User: The target is an HTH arsR-type domain-containing protein from Actinomycetes.

Target sequence: MRKVATPPEAPLGDDSAVVQLFKALAHPMRASIVYRLISSPADVTELVAFLGVSQPLVSHHLRVLRDAHLVESVRDGRRQSYSLIDDHVASIFIDTLEHTKEHDHDCHH

Starting minibinder: SMTRAERRLDLLARLHRGALARIAEMLRRDARRGSITPAEARRIYDDLVEYARENAEEAKRELAAQ

Structure prediction before any mutation:
Amino acid sequence: MRKVATPPEAPLGDDSAVVQLFKALAHPMRASIVYRLISSPADVTELVAFLGVSQPLVSHHLRVLRDAHLVESVRDGRRQSYSLIDDHVASIFIDTLEHTKEHDHDCHH
Amino acid sequence: SMTRAERRLDLLARLHRGALARIAEMLRRDARRGSITPAEARRIYDDLVEYARENAEEAKRELAAQ
């Protein structure tokens, strides 16, 4: 008998964590924000520079990610630093992204 | 020719299709186990496909407006 508790396998439904994660990351700019935050926290200015889009647009997508419980903000001096909050689900998604990038990258023969 | 930002968005769209394929596998598993019906599995999948399509188009509009 296993003594290590394993989370129950819940069926997928509209409210499941996996469906919610997919919806939050279906937008490529939100996926880009999550990808950038894997390596280190960032403030809005850094994300604006990374995405190459306006600050209101970045702030909008950060709000969607925060509402989806994928990012959090903490005060870092006078600025808000954003970081990933749901490491396990984001790690699985990012591991798939890195693996897919290796196989999907353009290996011209 | 695509800009660097457009190339990045295109790459992420392709990766999102891969994530959707993984979700489809999970939905099929759940339907086989009886945890959801095949109709529920199909509805959830179709909704996610449409949602992803709408978000990809929105991202293109947002980028073009910059």
């Amino acid at each position: 008998m296993r003594k290590v508790a394993t989370p129950p396998e819940a069926p997928l439904g509209d409210d499941s964590a996996v469906v919610q994660l997919f919806k939050a990351l279906a937008h490529p700019m939100r996926a880009s924000i999550v990808y950038r935050l894997i390596s280190s926290p960032a403030d809005v200015t850094e994300l604006v520079a990374f995405l190459g889009v306006s600050q209101p647009l970045v702030s909008h997508h950060l709000r969607v990610l925060r509402d989806a419980h994928l990012v959090e903000s903490v005060r870092d001096g006078r600025r808000q630093s954003y970081s990933l909050i749901d490491d396990h689900v984001a790690s699985i998604f990012i591991d798939t992204l890195e693996h897919t990038k290796e196989h999907d990258h353009d290996c011209h023969h | 020719s695509m800009t660097r930002a457009e190339r990045r968005l295109d790459l992420l769209a392709r990766l999102h299709r891969g994530a959707l394929a993984r979700i489809a596998e999970m939905l099929r598993r759940d339907a086989r186990r009886g945890s959801i019906t095949p109709a529920e599995a199909r509805r959830i999948y179709d909704d996610l496909v449409e949602y992803a399509r709408e978000n990809a188009e929105e991202a293109k509009r947002e980028l073009a407006a910059q």

All structures and binding outcomes here are computed predictions, not measurements.

What does the binder replacement L12F do in the first trial?

Expert: It is predicted to be neutral, so the starting design remains the reference, the best design so far and the basis for the next trial. The binder's leucine rests against target P28 and A31, while phenylalanine keeps P28 and trades A31 for A26.

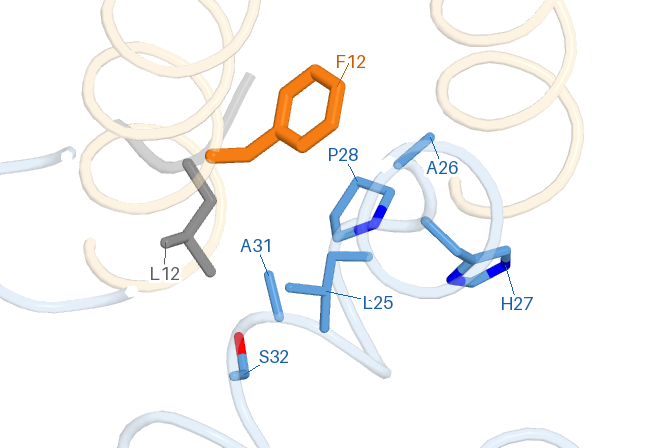
L12F near target A26, P28 and A31, with the old side chain gray, the new one orange and target residues blue. Throughout, dashed lines are the polar contacts of just the one model drawn; the text counts only contacts that most of the models share.

User: What about R8I/E25R?

Expert: This pair is predicted to bind better and becomes the reference. Binder R8 hydrogen-bonds to the backbone of target F50 and L51, whereas I8 only grazes target S32 and L51. Binder position 25 has no lasting contact either way, so the contacts leave the gain unexplained.

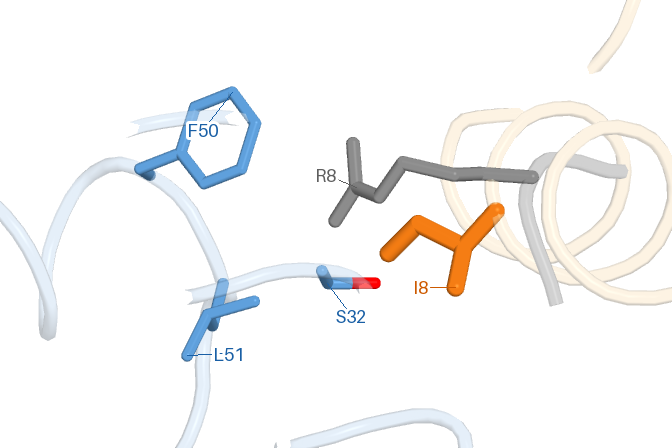
R8I beside target S32, F50 and L51.

User: And L48V/N55L, in the second helix?

Expert: These replacements are expected to reduce affinity sharply and are dropped. In the reference, binder L48 lies against target V19, F22 and K23, and binder N55 against A26 and H27. The variant cannot be placed reliably, so its contacts are unknown.

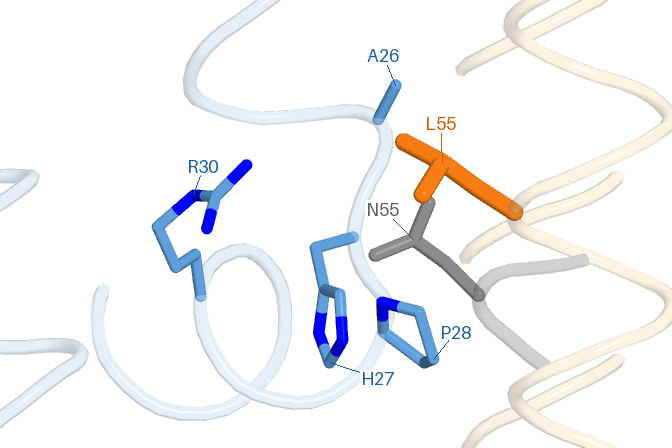
N55L with target A26, H27, P28 and R30.

User: How does R22K/L48K/L63F fare?

Expert: It is predicted to bind far worse, again without a trustworthy placement. Binder R22 and L63 only brush the target in the reference. Both this trial and the previous one remove binder L48, suggesting that its nonpolar packing matters, though neither isolates it.

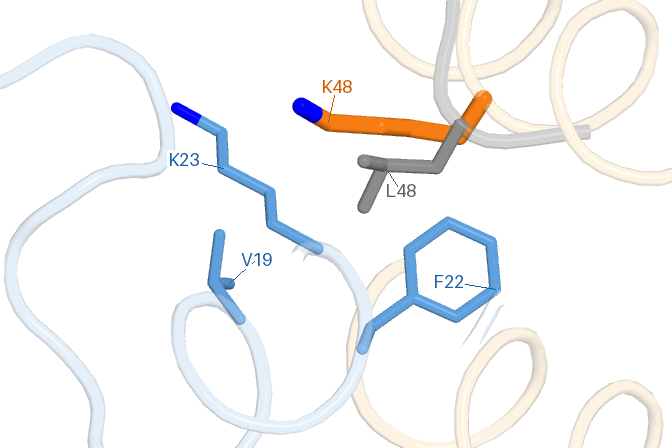
L48K with target V19, F22 and K23.

User: What does L12F do on the current reference?

Expert: Here it is predicted to improve binding greatly, and it is kept. Where leucine meets target P28 and A31, the ring lies along the target's A26, H27 and P28. Binder I8 also gains target P28, and binder R4 reaches target L51 and G52. Since L12F is neutral in the starting design, its benefit apparently depends on R8I, E25R or both.

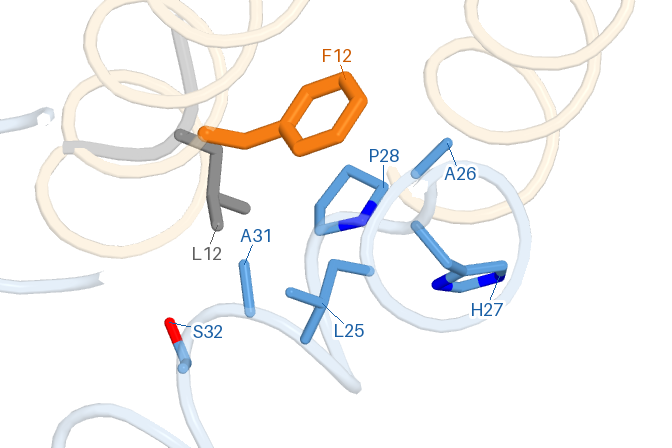
L12F beside target A26, H27, P28 and A31.

User: What happens with R4A/F12Q/R17M?

Expert: The variant is expected to be a weaker binder and is set aside. Binder Q12 hydrogen-bonds to the backbone of target A26 but loses H27. Binder A4 gives up most of arginine's contact with target L51 and G52, while position 17 stays marginal. Either loss could contribute.

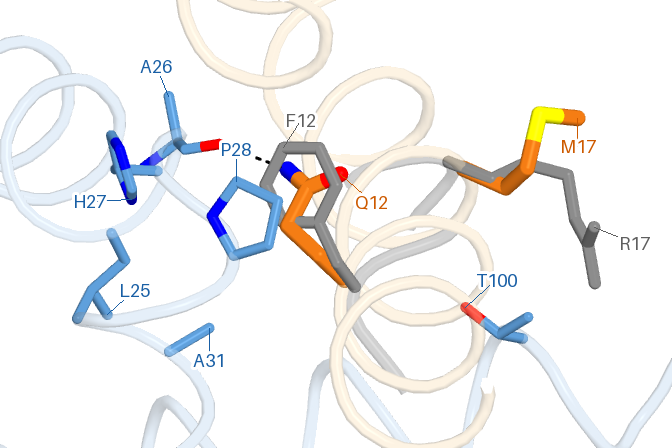
F12Q and R17M with target A26, H27, P28 and T100.

User: And F12M/E62Y?

Expert: It is predicted to impair binding, so the reference stands. Binder M12 retains only target P28. Binder Y62 keeps target L57, adds V53 and hydrogen-bonds to S54, but these additions may not offset losing the ring at position 12.

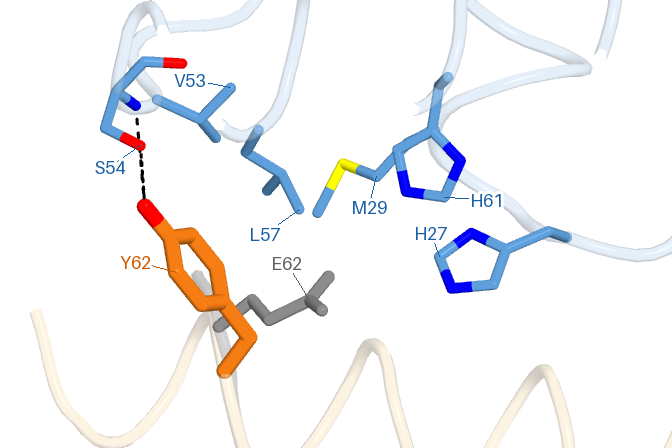
E62Y near target V53, S54 and L57.

User: What about D30H/Y51E/L63M?

Expert: Together they are expected to enhance affinity, giving a new reference. Binder D30's hydrogen bond to the backbone of target L12 gives way to H30 resting on that leucine and hydrogen-bonding to target D15. Binder E51 forms a salt bridge with target K23, replacing tyrosine's contacts with target K23, A26 and R30. Binder position 63 meets target M29 either way. Pairing with the target's charged side chains may help, but no single replacement can be credited.

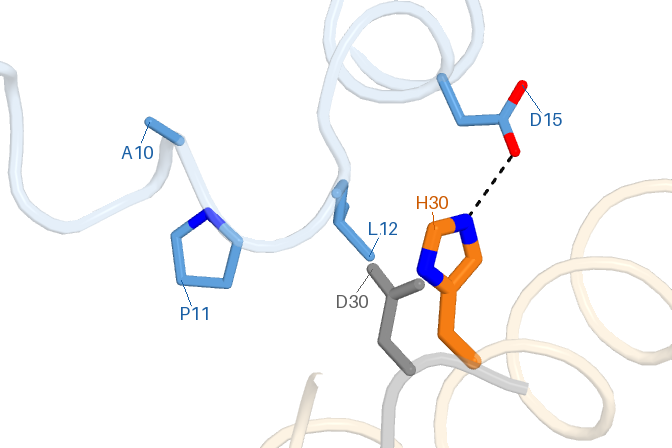
D30H beside target P11, L12 and D15.

User: How about R14K/G18L?

Expert: This pair is predicted to be deleterious and is not kept. Binder L18 settles against target T96 and T100, where glycine makes little contact, and position 14 stays peripheral. Elsewhere, binder L15 loses target L25 and packing around target F22 rearranges, so the added bulk may disturb the fit.

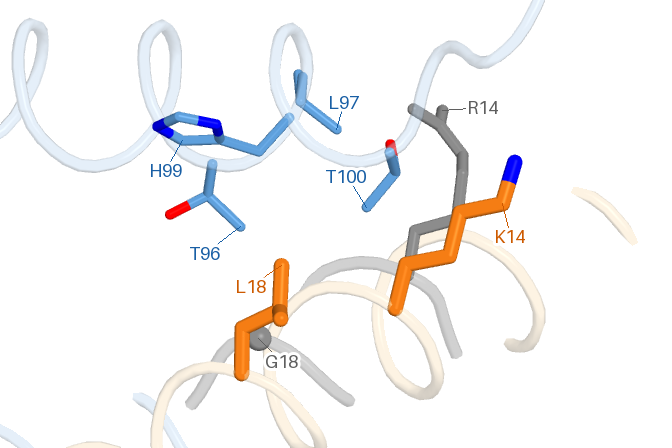
G18L and R14K near target T96, L97, H99 and T100.

User: What does Q66S do?

Expert: Predicted binding is about the same, and the reference stays. The binder's terminal glutamine touches target V53, while serine only skims that loop. The salt bridge from binder E51 to target K23 also disappears, hinting that it is dispensable.

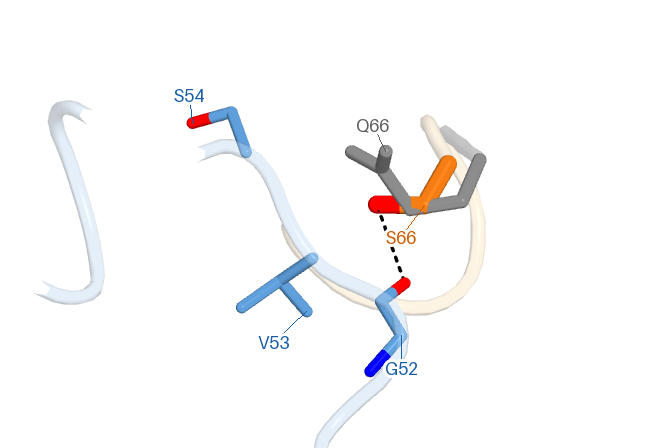
Q66S beside target G52, V53 and S54.

User: And I8R/G18D/H30M?

Expert: A much weaker binder is expected, so none is retained. The binder shifts on the target: its R8 hydrogen-bonds to the backbone of target F50 but lacks isoleucine's contact with P28. Binder M30 loses the hydrogen bond to target D15, and binder D18 finds no stable partner. Changes at both ends of the first helix may unsettle it.

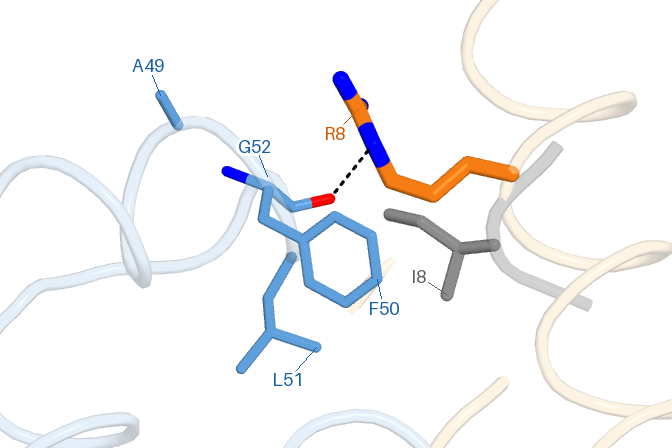
I8R near target F50, L51 and G52, with the old binder overlaid on the new pose.

User: What about L9V?

Expert: It is predicted to be neutral, leaving the reference unchanged. Binder L9 touches target P28 and the shorter valine does not, so that contact seems to contribute little.

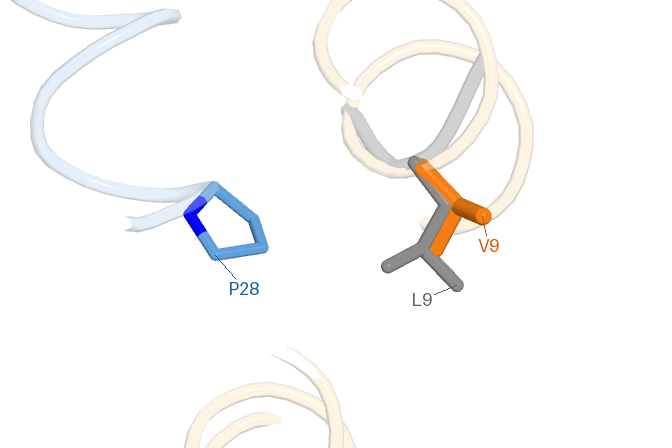
L9V beside target P28.

User: How does F12I/R25E/M63Q fare?

Expert: It is predicted to impair binding severely and is discarded. Binder I12 meets target A31 in place of A26, H27 and P28, perhaps because a branched side chain cannot cover that loop as a flat ring does. Binder Q63 also loses target M29, while position 25 remains without a contact.

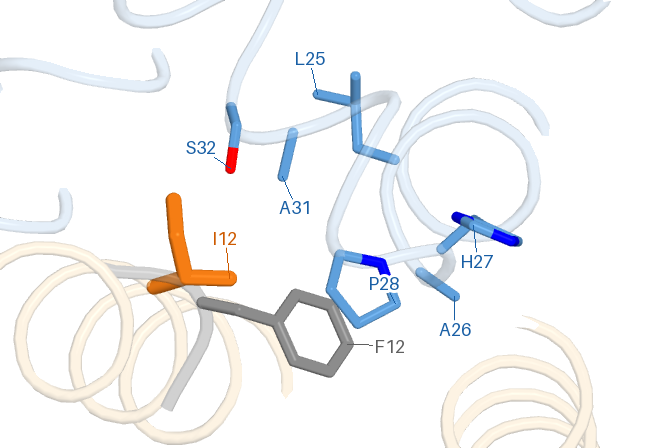
F12I with target A26, H27, P28 and A31.

User: And H16V/H30D/E51Y?

Expert: Affinity is expected to stay about level, so the reference holds. Binder D30 regains the backbone of target L12, binder Y51 trades the salt bridge for packing and hydrogen bonds around target K23, A26 and R30, and binder V16 makes only glancing contact. With V16 and M63 present, the binder's original pair appears to be a workable alternative.

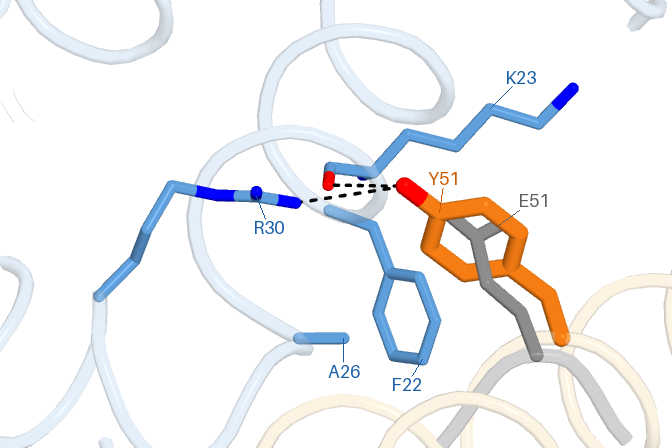
E51Y near target K23, A26 and R30.

User: What happens with L11Q/R28D?

Expert: The design is predicted to bind worse and is dropped. Binder L11 nestles among target S32, Y35, F93 and L97, whereas glutamine keeps only Y35. Binder position 28 has no stable contact before or after, so a polar group on this largely hydrophobic patch is the likelier cause.

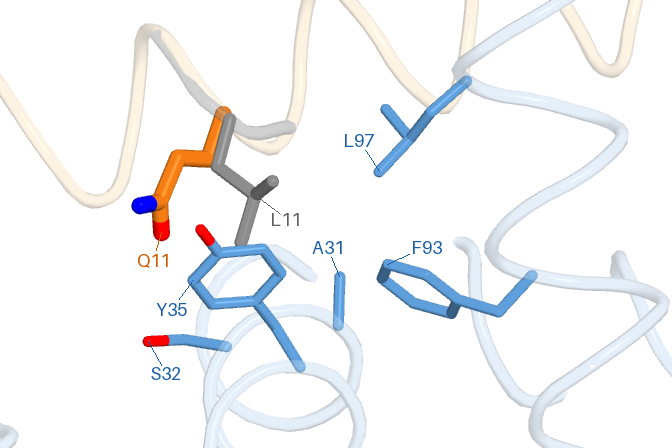
L11Q among target S32, Y35, F93 and L97.

User: What about F12H/A59G?

Expert: These are expected to reduce affinity, and the reference remains. Binder H12 keeps phenylalanine's partners and adds a hydrogen bond to the backbone of target A26, while binder G59 loosens contact with target P28. The more polar ring or glycine's flexibility within a helix could be responsible.

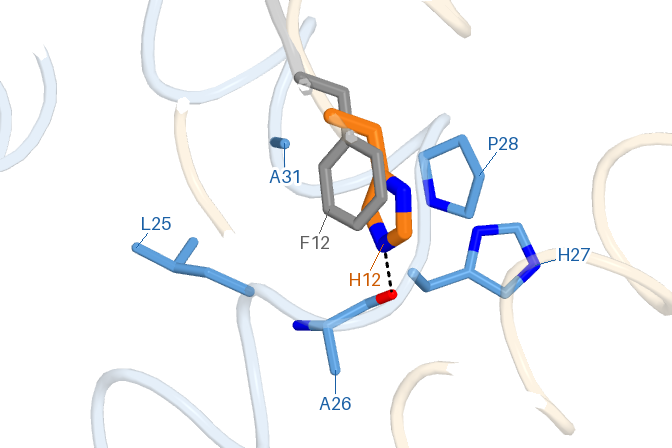
F12H beside target A26, H27 and P28.

User: And F12W/R14L/I23R?

Expert: The combination is predicted to be strongly deleterious and is rejected. Binder W12 hydrogen-bonds to the backbone of target L25 but loses H27, and binder L14 gains packing against target L97 and T100. Binder I23 sits on target V18, V19 and F22, while arginine hardly reaches V19. A charge at that hydrophobic patch may be costly, as may the larger ring.

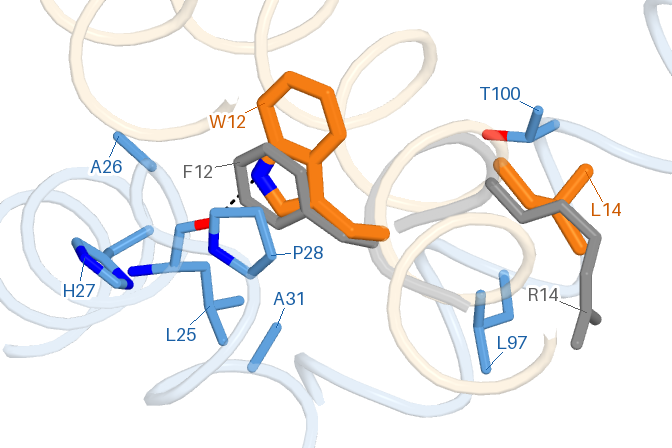
F12W and R14L with target L25, A26, P28, L97 and T100.

User: Which design is best overall?

Expert: The one carrying R8I/L12F/E25R/D30H/Y51E/L63M. It is predicted to bind far better than the start, with a confidently modelled interface.

Its sequence: SMTRAERILDLFARLHRGALARIARMLRRHARRGSITPAEARRIYDDLVEEARENAEEAKREMAAQ

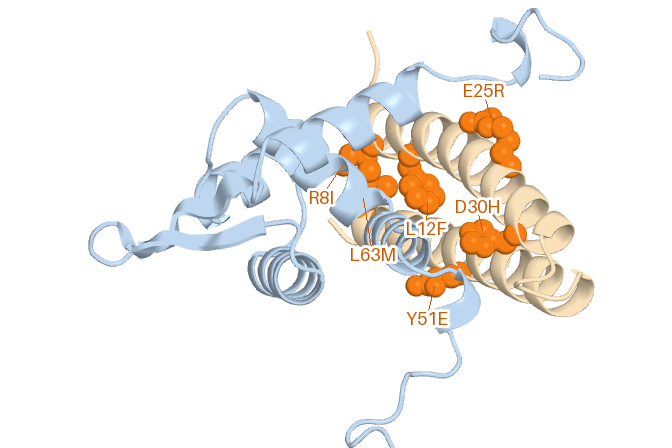
The final complex, with the target pale blue, the binder pale orange and side chains that differ from the start as orange spheres.

User: What does this target want from a binder?

Expert: The predictions favor a hydrophobic face on the binder's first helix. The clearest case is F12 against target A26, H27 and P28, in a binder that also carries I8 and R25. Trials with several replacements give less direct support for binder L11 against target Y35, F93 and L97, binder I23 against target V18, V19 and F22, and the second helix's L48 near target K23.

Binder positions 30 and 51 suit side chains capable of polar contacts, with H30 and E51 in the best design and D30 and Y51 a plausible alternative. Positions 9 and 66 tolerate smaller residues. The predictions disfavor variants that replace binder F12, put polar or charged groups at 11, 23 or 48, shorten L48 or enlarge G18, even when new contacts appear.